# Designing a minibinder against the strand face of a DUF190 protein

An exposed β-sheet poses two chemical problems at once. The backbone along its edge needs hydrogen-bond partners, while its face mixes greasy side chains, which favor burial, with charged ones that are costly to take out of water. The site on this target, a DUF190 domain-containing protein from Actinomycetes, is built mostly of such strands, with a loop and part of a helix alongside.

Target sequence: MTHHPASALRVMILLSENDTWHHKPLYSEVVHRARAAGLAGASVFRGIEGFGASALVHTSRILSLSEDLPIVVVIVDSESKVRAFLPELDEILSDAVVLVDPVEFIRYQTEPHR

Starting minibinder, 63 residues: SPPVYYEEDGKQVLEQLLSAGVRMKLIKDRDKNGEPFIKLVLYFPDGSVPVFERPEKEPILEN

Backbone model:
């Protein structure tokens, strides 16, 4: 039984580009901690428009000297690794929106030969 | 819920209904120079529709 689908979670962490942790970008700290926790990876999406969402009130606009665009960090990994990682976010997030959803992870690969 | 893959306006789209009633679209697109990027659209139940983007993994101009 080497084939799965395996249980996985997708975490979407909605931040502001100008949020910081100890004078460094908060989204960078999230990525750093995800890497240190051994997660498979983290993808960073930069916001370009939106309205009405909590921290995501950015749209096409004329000028902002203090860029405050929303950011989404997306992490997909096994449920156990994600669940072990989420408490670290409690230490660095205060007003962020975090969406956690189950996904199926299917890997197609050559069958092991015996 | 399972994702749905389709084409819209010549672009590949992945759409999925997430928990909490959030609907997600991932769209493969190209900028004005033809460089590929990924657009993420989230449809929140309150009517908010934030839009995000990122370039595909590596810039094409690396070499």
């Amino acid at each position: 039984m080497t084939h799965h689908p395996a249980s996985a979670l997708r975490v979407m962490i909605l931040l502001s580009e100008n949020d910081t942790w100890h004078h460094k970008p908060l989204y960078s700290e999230v990525v750093h901690r995800a890497r240190a926790a051994g997660l498979a990876g983290a993808s960073v999406f930069r916001g370009i428009e939106g309205f009405g969402a909590s921290a995501l009130v950015h749209t096409s606009r004329i000028l902002s000297l203090s860029e405050d665009l929303p950011i989404v960090v997306v992490i997909v990994d096994s449920e156990s690794k994600v669940r072990a990682f989420l408490p670290e976010l409690d230490e660095i997030l205060s007003d962020a929106v975090v969406l956690v959803d189950p996904v199926e992870f299917i890997r197609y690969q050559t069958e092991p030969h015996r | 819920s399972p994702p749905v893959y389709y084409e819209e306006d010549g672009k590949q789209v992945l759409e999925q209904l997430l928990s909490a009633g959030v609907r997600m679209k991932l769209i493969k697109d190209r900028d004005k120079n033809g460089e590929p990027f990924i657009k993420l659209v989230l449809y929140f139940p309150d009517g908010s529709v934030p839009v995000f983007e990122r370039p595909e993994k590596e810039p094409i101009l690396e070499n």

All structures and binding changes here come from a computational model's assessment of predicted interfaces, and none is measured.

In the starting design, binder strand 5 pairs with the target through the backbones of Val51 and Glu53. Side chains from binder strands 3 and 4 cover target Met12, Leu14 and Phe45, and strand 2 reaches target Arg10, Val100 and Asp101. Each variant makes one substitution in the binder and is compared with the best design so far.

## The paired strand and the hydrophobic face

With leucine in place of Phe52, the variant is predicted to perform far worse against the target than the starting design. Phe52 projects from strand 5 and lies against target Phe45, Arg46, Gly47, Pro70, Ile71 and Val72. With leucine, the binder cannot be placed reliably. Leucine is also hydrophobic, so the size and flat shape of the ring probably matter here. Phe52 stays.

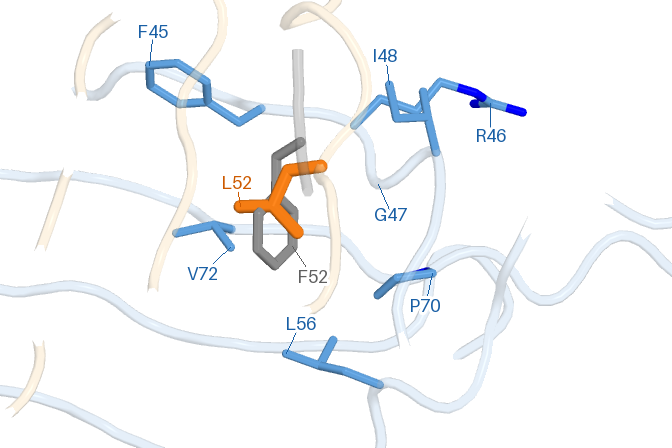
Leucine (new side chain, orange) in place of Phe52 (old side chain, gray), overlaid on the earlier design's pose, with target residues in blue, including Phe45, Arg46, Pro70 and Val72. Here and below, any dashes link polar atoms that lie close in one sampled model; the text follows the consensus of the predictions, so the two can differ.

Methionine in place of Leu40 helps predicted binding. Leucine at this strand 4 position touches target Phe45, whereas methionine reaches both Phe45 and Met12. Binder Leu18 also gains a contact with target Met12. A longer, flexible side chain seems to fill the space over this hydrophobic patch more completely. Met40 is carried forward.

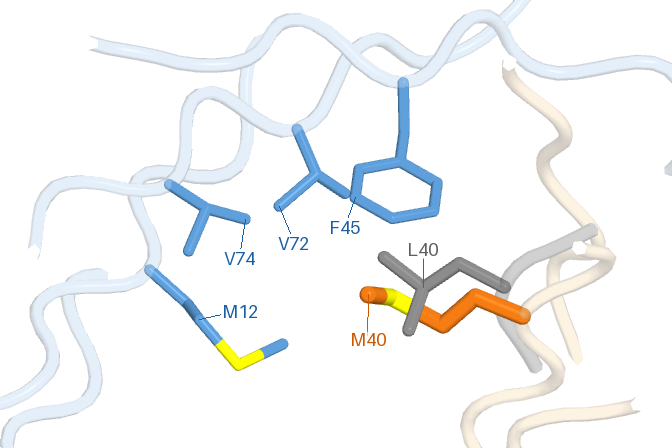
Methionine in place of Leu40, with target Met12, Phe45, Val72 and Val74.

The variant with threonine in place of Leu26 loses on predicted affinity to the best design so far. Leu26, on strand 3, touches target Phe45 in the starting design, but in the Met40 background neither it nor threonine keeps a consistent contact. Binder Met40 even adds a contact with target Val72, so the contacts do not explain the loss. The smaller, polar threonine may support neighboring binder side chains less well. Leu26 is kept.

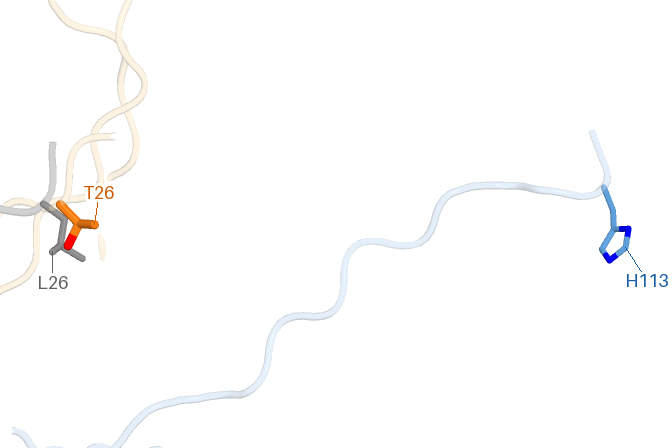
Threonine in place of Leu26, with target His113.

## The binder's sheet and C-terminal tail

Taken on its own, isoleucine in place of Tyr5 appears binding-neutral in the model. This strand 1 position has no lasting contact with the target in either form, which fits its indifference to losing a ring and a hydroxyl group. Tyr5 remains.

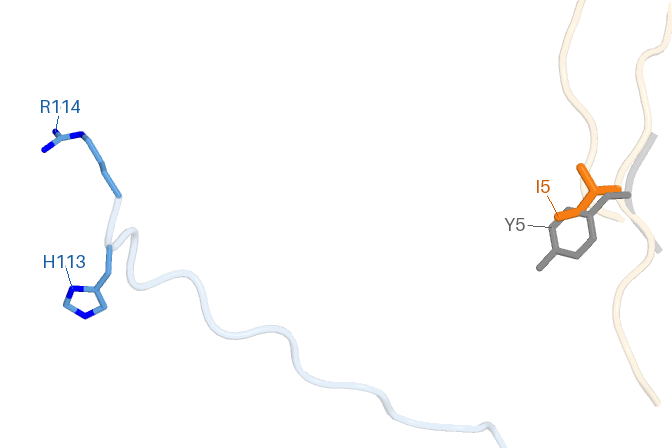
Isoleucine in place of Tyr5, with target His113 and Arg114.

With phenylalanine in place of Glu62, the variant is expected to perform on par with the best design so far. The glutamate, in the binder's tail, has no regular partner. Phenylalanine settles against target Val31, Ala34, Arg35, Ala40 and Gly41 and forms a backbone hydrogen bond with Ala40, while binder Ile60 pairs with the backbone of target Ala42. The cost of ordering a loose tail may cancel what these contacts offer. The substitution is not adopted.

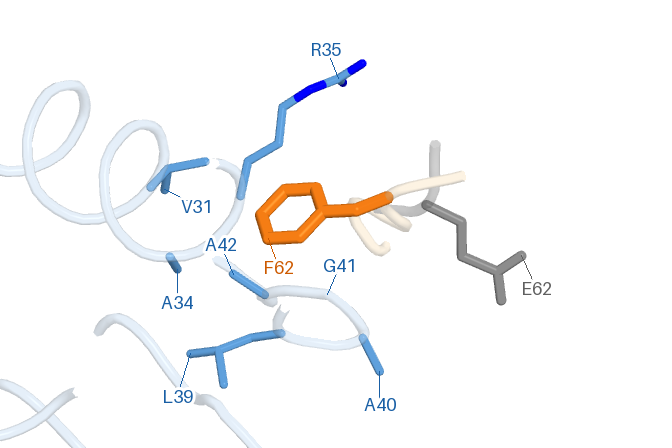
Phenylalanine in place of Glu62, with target residues including Val31, Ala34, Arg35 and Ala40.

Arginine in place of Phe52 severely hurts predicted binding. The ring's seat among target Phe45, Pro70, Val72 and their neighbors gives way to a complex with no dependable geometry. Burying a charge there is probably costly. Since uncharged leucine also fares badly, the likelier shared cause is the loss of the aromatic ring, and Phe52 is again retained.

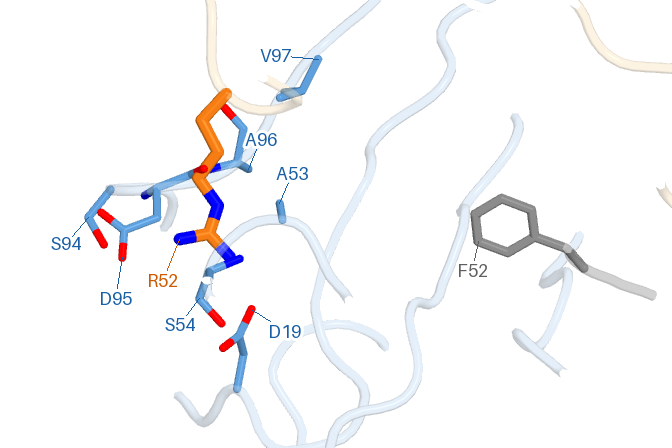
Arginine in place of Phe52, overlaid on the earlier design's pose, with target residues including Asp19, Ala53, Ser54 and Asp95.

Against the best design so far, the variant with valine in place of Phe37 wins on computed affinity. Neither residue holds a contact with the target, so the interface offers no direct explanation. Valine branches at its β-carbon and suits β-strands, and it may steady strand 4, which presents Ile38 and Met40 to target Phe45. Val37 joins Met40 in the design.

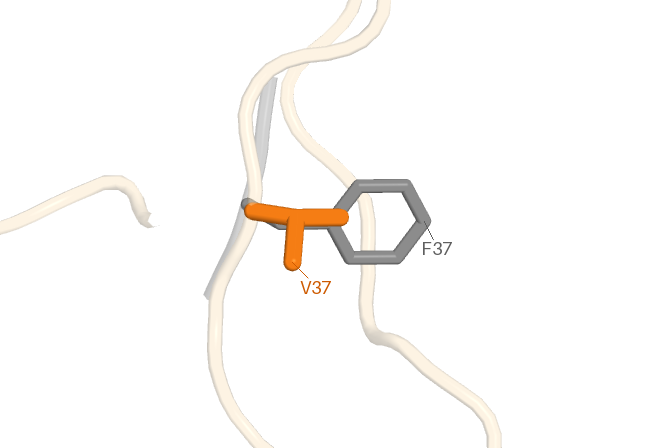
Valine in place of Phe37, with no target residue near enough to be drawn.

By itself, glutamine in place of Asn63 appears to leave modelled binding about the same. The backbone of the terminal asparagine hydrogen-bonds to target Arg35. Glutamine has no stable contact, but binder Glu62 now touches that arginine, and binder Val51 gains a backbone hydrogen bond with target Glu49. The tail seems able to trade contacts at little cost. Asn63 stays.

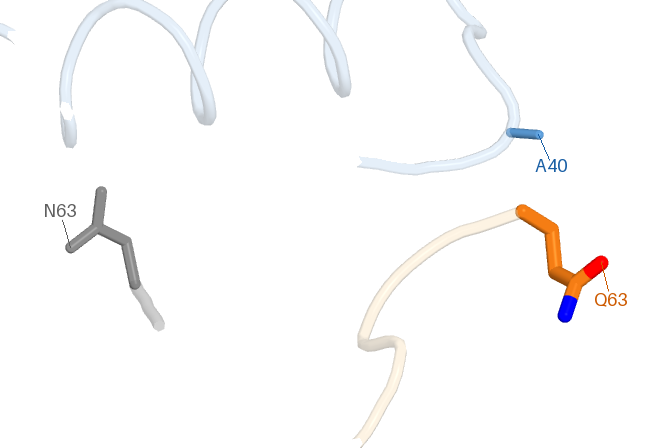
Glutamine in place of Asn63, with the earlier binder superposed on the new pose and target Ala40 shown.

## Strand 5 and the adjoining target loop

With isoleucine in place of Arg54, the variant is predicted to perform far worse than the best design so far. Arg54, on strand 5, rests on target Phe45 and hydrogen-bonds to target Ser43. Isoleucine keeps only the Phe45 contact, and the binder shifts. Binder Pro50, Val51 and Phe52 gain contacts with target Pro70, Glu49 and Leu14, respectively. However, binder Leu18 and Met24 come away from target Met12, and binder Leu26, which touches target Phe45 in the current design, loses that contact. Arginine's long stem and polar tip may hold the binder where it covers the hydrophobic face best. Arg54 is kept.

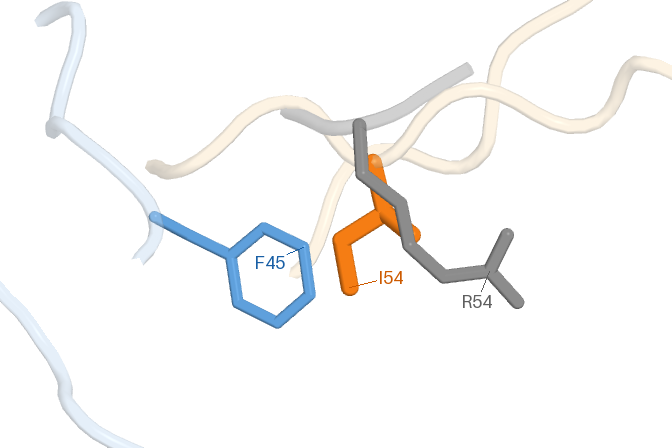
Isoleucine in place of Arg54, with the earlier binder superposed on the new pose and target Phe45 shown.

Glutamine in place of Pro50 helps binding in the model. The proline, on strand 5, has no persistent contact, and glutamine only grazes target Glu49 through Gly52 and Pro70. More changes nearby: binder Phe44 now reaches Ser54 and Leu56 in the target loop, and binder Ser48 meets target Gly52. On strand 2, Ser19 gives up hydrogen bonds to target Asp101 and the Val100 backbone. Proline restricts the backbone and lacks an amide hydrogen, so removing it plausibly lets strand 5 fit more closely toward the loop. Gln50 is carried forward with Val37 and Met40.

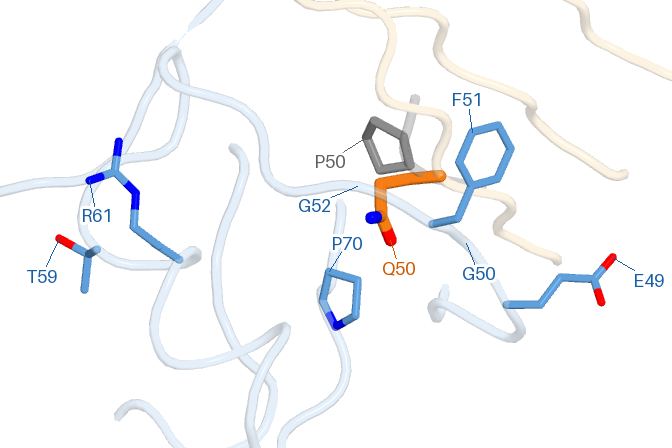
Glutamine in place of Pro50, with target residues including Glu49, Gly50, Phe51, Gly52 and Pro70.

The variant with tryptophan in place of Phe44 ties with the best design so far on predicted affinity. From strand 4, phenylalanine touches target Leu14, Ser54 and Leu56. Tryptophan retains only Leu14, while binder Ser19 recovers a hydrogen bond to target Asp101. These changes may offset each other, leaving the larger ring tolerated without advantage. Phe44 remains.

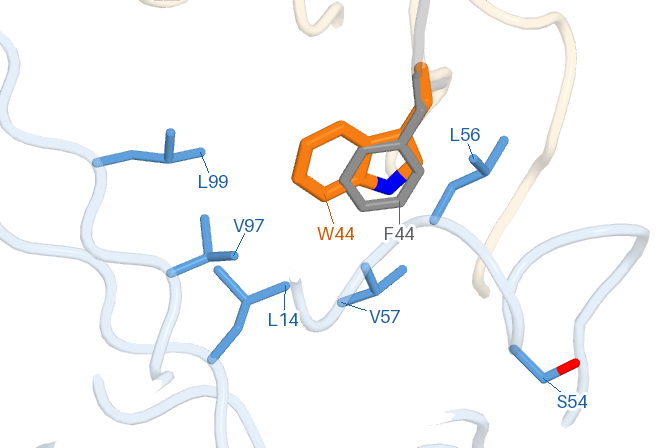
Tryptophan in place of Phe44, with target residues including Leu14, Ser54, Leu56 and Leu99.

## The helix, the strand edge and the charged rim

Taken alone, alanine in place of Leu61 appears neutral for computed binding. This tail leucine leans on Val31 in the target helix, and the much shorter alanine makes no lasting contact. That hydrophobic touch therefore seems to contribute little. The design keeps Leu61.

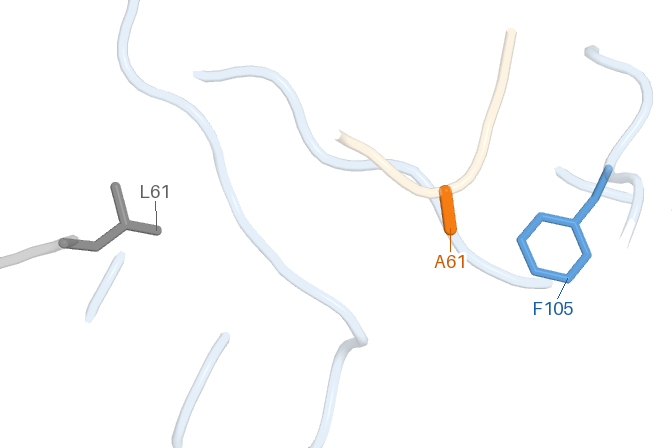
Alanine in place of Leu61, with the earlier binder superposed on the new pose and target Phe105 shown.

With methionine in place of Val49, the variant is modelled as performing level with the best design so far. Both residues pair with the backbone of target Phe51 and lie against that residue. Either side chain allows the same main-chain pairing from strand 5, and methionine's extra length finds no new partner. Val49 stays.

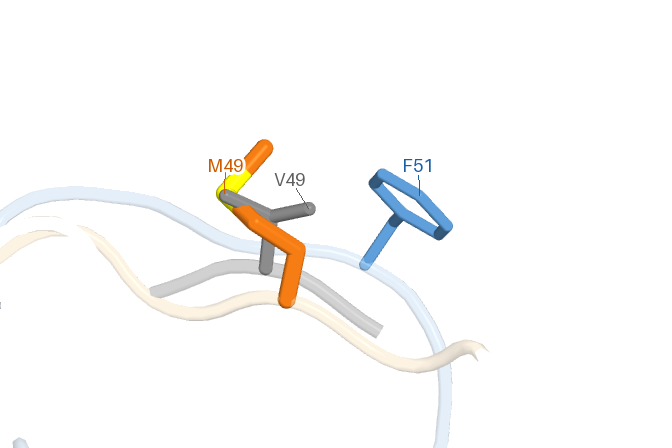
Methionine in place of Val49, with target Phe51.

Valine in place of Glu53 hurts predicted binding. Both residues make the strand 5 backbone hydrogen bond to target Arg46 and touch target Ile48, so the contacts leave the loss unexplained. One possibility is that glutamate's negative charge is attracted to that arginine even without a steady salt bridge. Glu53 is retained.

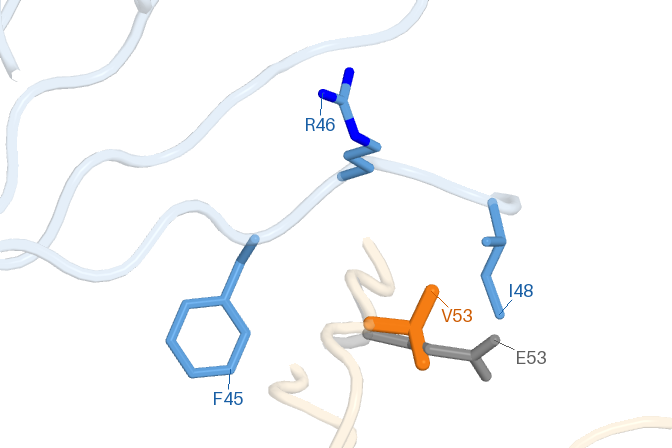
Valine in place of Glu53, with target Phe45, Arg46 and Ile48.

Against the best design so far, the variant with lysine in place of Leu18 loses heavily on expected affinity. Leu18, on strand 2, sits against target Met12 and Asp101. Lysine keeps both contacts and forms a salt bridge with the aspartate, to which binder Ser19 also gains a hydrogen bond. Its positive charge, however, lands close to target Arg10. That repulsion, together with the cost of partly burying a charge beside methionine, probably outweighs the new polar bonds. Leu18 stays.

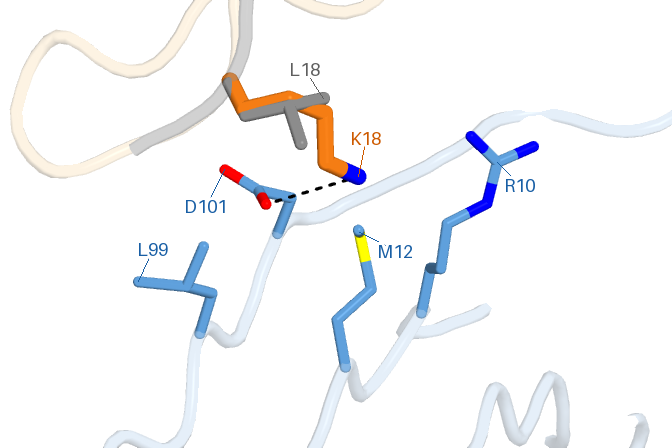
Lysine in place of Leu18, with target Arg10, Met12, Leu99 and Asp101.

On its own, isoleucine in place of Leu61 appears binding-neutral in the prediction. The contact moves along the target helix from Val31 to Arg35. Together with the alanine result, this suggests that no particular fit is needed at this tail position. Leu61 is left as it is.

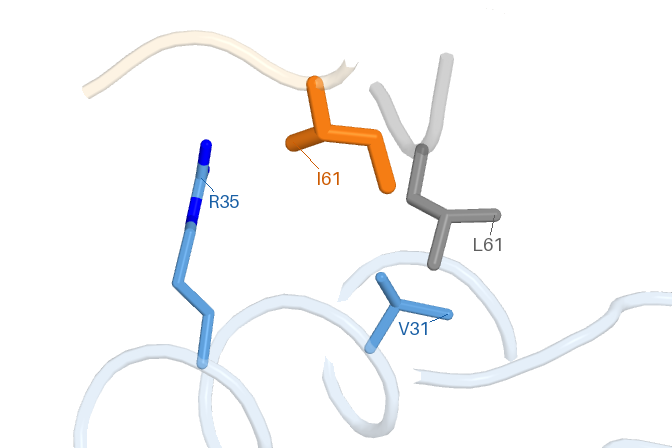
Isoleucine in place of Leu61, with the earlier binder superposed on the new pose and target Val31 and Arg35 shown.

With isoleucine in place of Glu53, the variant is predicted to perform worse than the best design so far. As with valine, the backbone bond to target Arg46 and the contact with target Ile48 both survive. Two hydrophobic residues that normally suit strands thus fall behind with unchanged contacts, which suggests that glutamate's charge or polarity is useful. Glu53 remains.

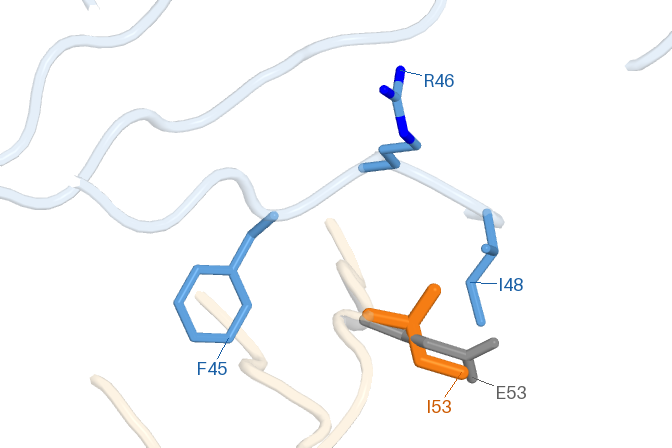
Isoleucine in place of Glu53, with target Phe45, Arg46 and Ile48.

Glutamate in place of Ile60 is neutral for modelled binding. This tail isoleucine only brushes target Arg35. Glutamate could in principle pair with that arginine, but it forms no regular contact and probably stays in solvent. The substitution is not carried forward.

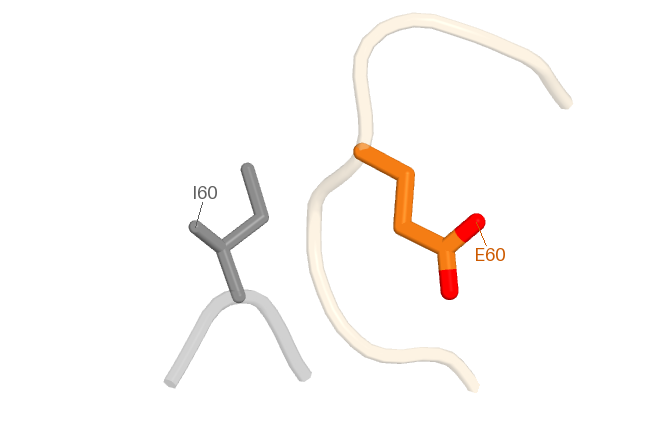
Glutamate in place of Ile60, with the earlier binder superposed on the new pose and no target residue near enough to be drawn.

## The interface as a whole

The best design overall has valine in place of Phe37, methionine in place of Leu40 and glutamine in place of Pro50. Its predicted binding is far better than that of the starting design, and its interface is modelled with confidence.

Final sequence: SPPVYYEEDGKQVLEQLLSAGVRMKLIKDRDKNGEPVIKMVLYFPDGSVQVFERPEKEPILEN

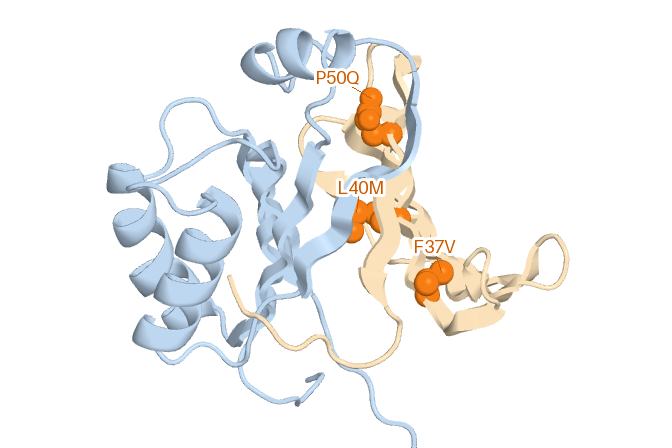
The whole final complex, with the target in pale blue, the binder in pale orange and the side chains of Val37, Met40 and Gln50 as orange spheres.

The predictions favor a binder that pairs a strand with the target's edge and covers the adjacent face with hydrophobic side chains. Binder Val49, Val51 and Glu53 supply the backbone bonds to target Phe51, Glu49, Ile48 and Arg46. Along that binder strand, the preferred side chains are an aromatic ring at 52, glutamate over branched hydrophobics at 53, the long, polar-tipped arginine at 54, and glutamine over proline at 50.

On the face, binder Leu18, Met24, Leu26, Ile38, Met40 and Leu42 cover target Met12 and Phe45. Flexible methionine is favored at 40, where it spans both, and leucine does better than the alternatives tried at 18 and 26. Either phenylalanine or tryptophan serves at 44, and valine is favored at 37 despite having no steady target contact. At the rim, binder Gln16 and Ser19 hydrogen-bond to target Arg10 and Asp101, though no variant tests them directly.

The predictions argue most strongly against giving up the ring at binder position 52, exchanging Arg54 for a branched hydrophobic residue, or placing a positive charge at position 18 near target Arg10, even when it makes a salt bridge. Contacts added or removed in the binder's tail make little difference to predicted binding.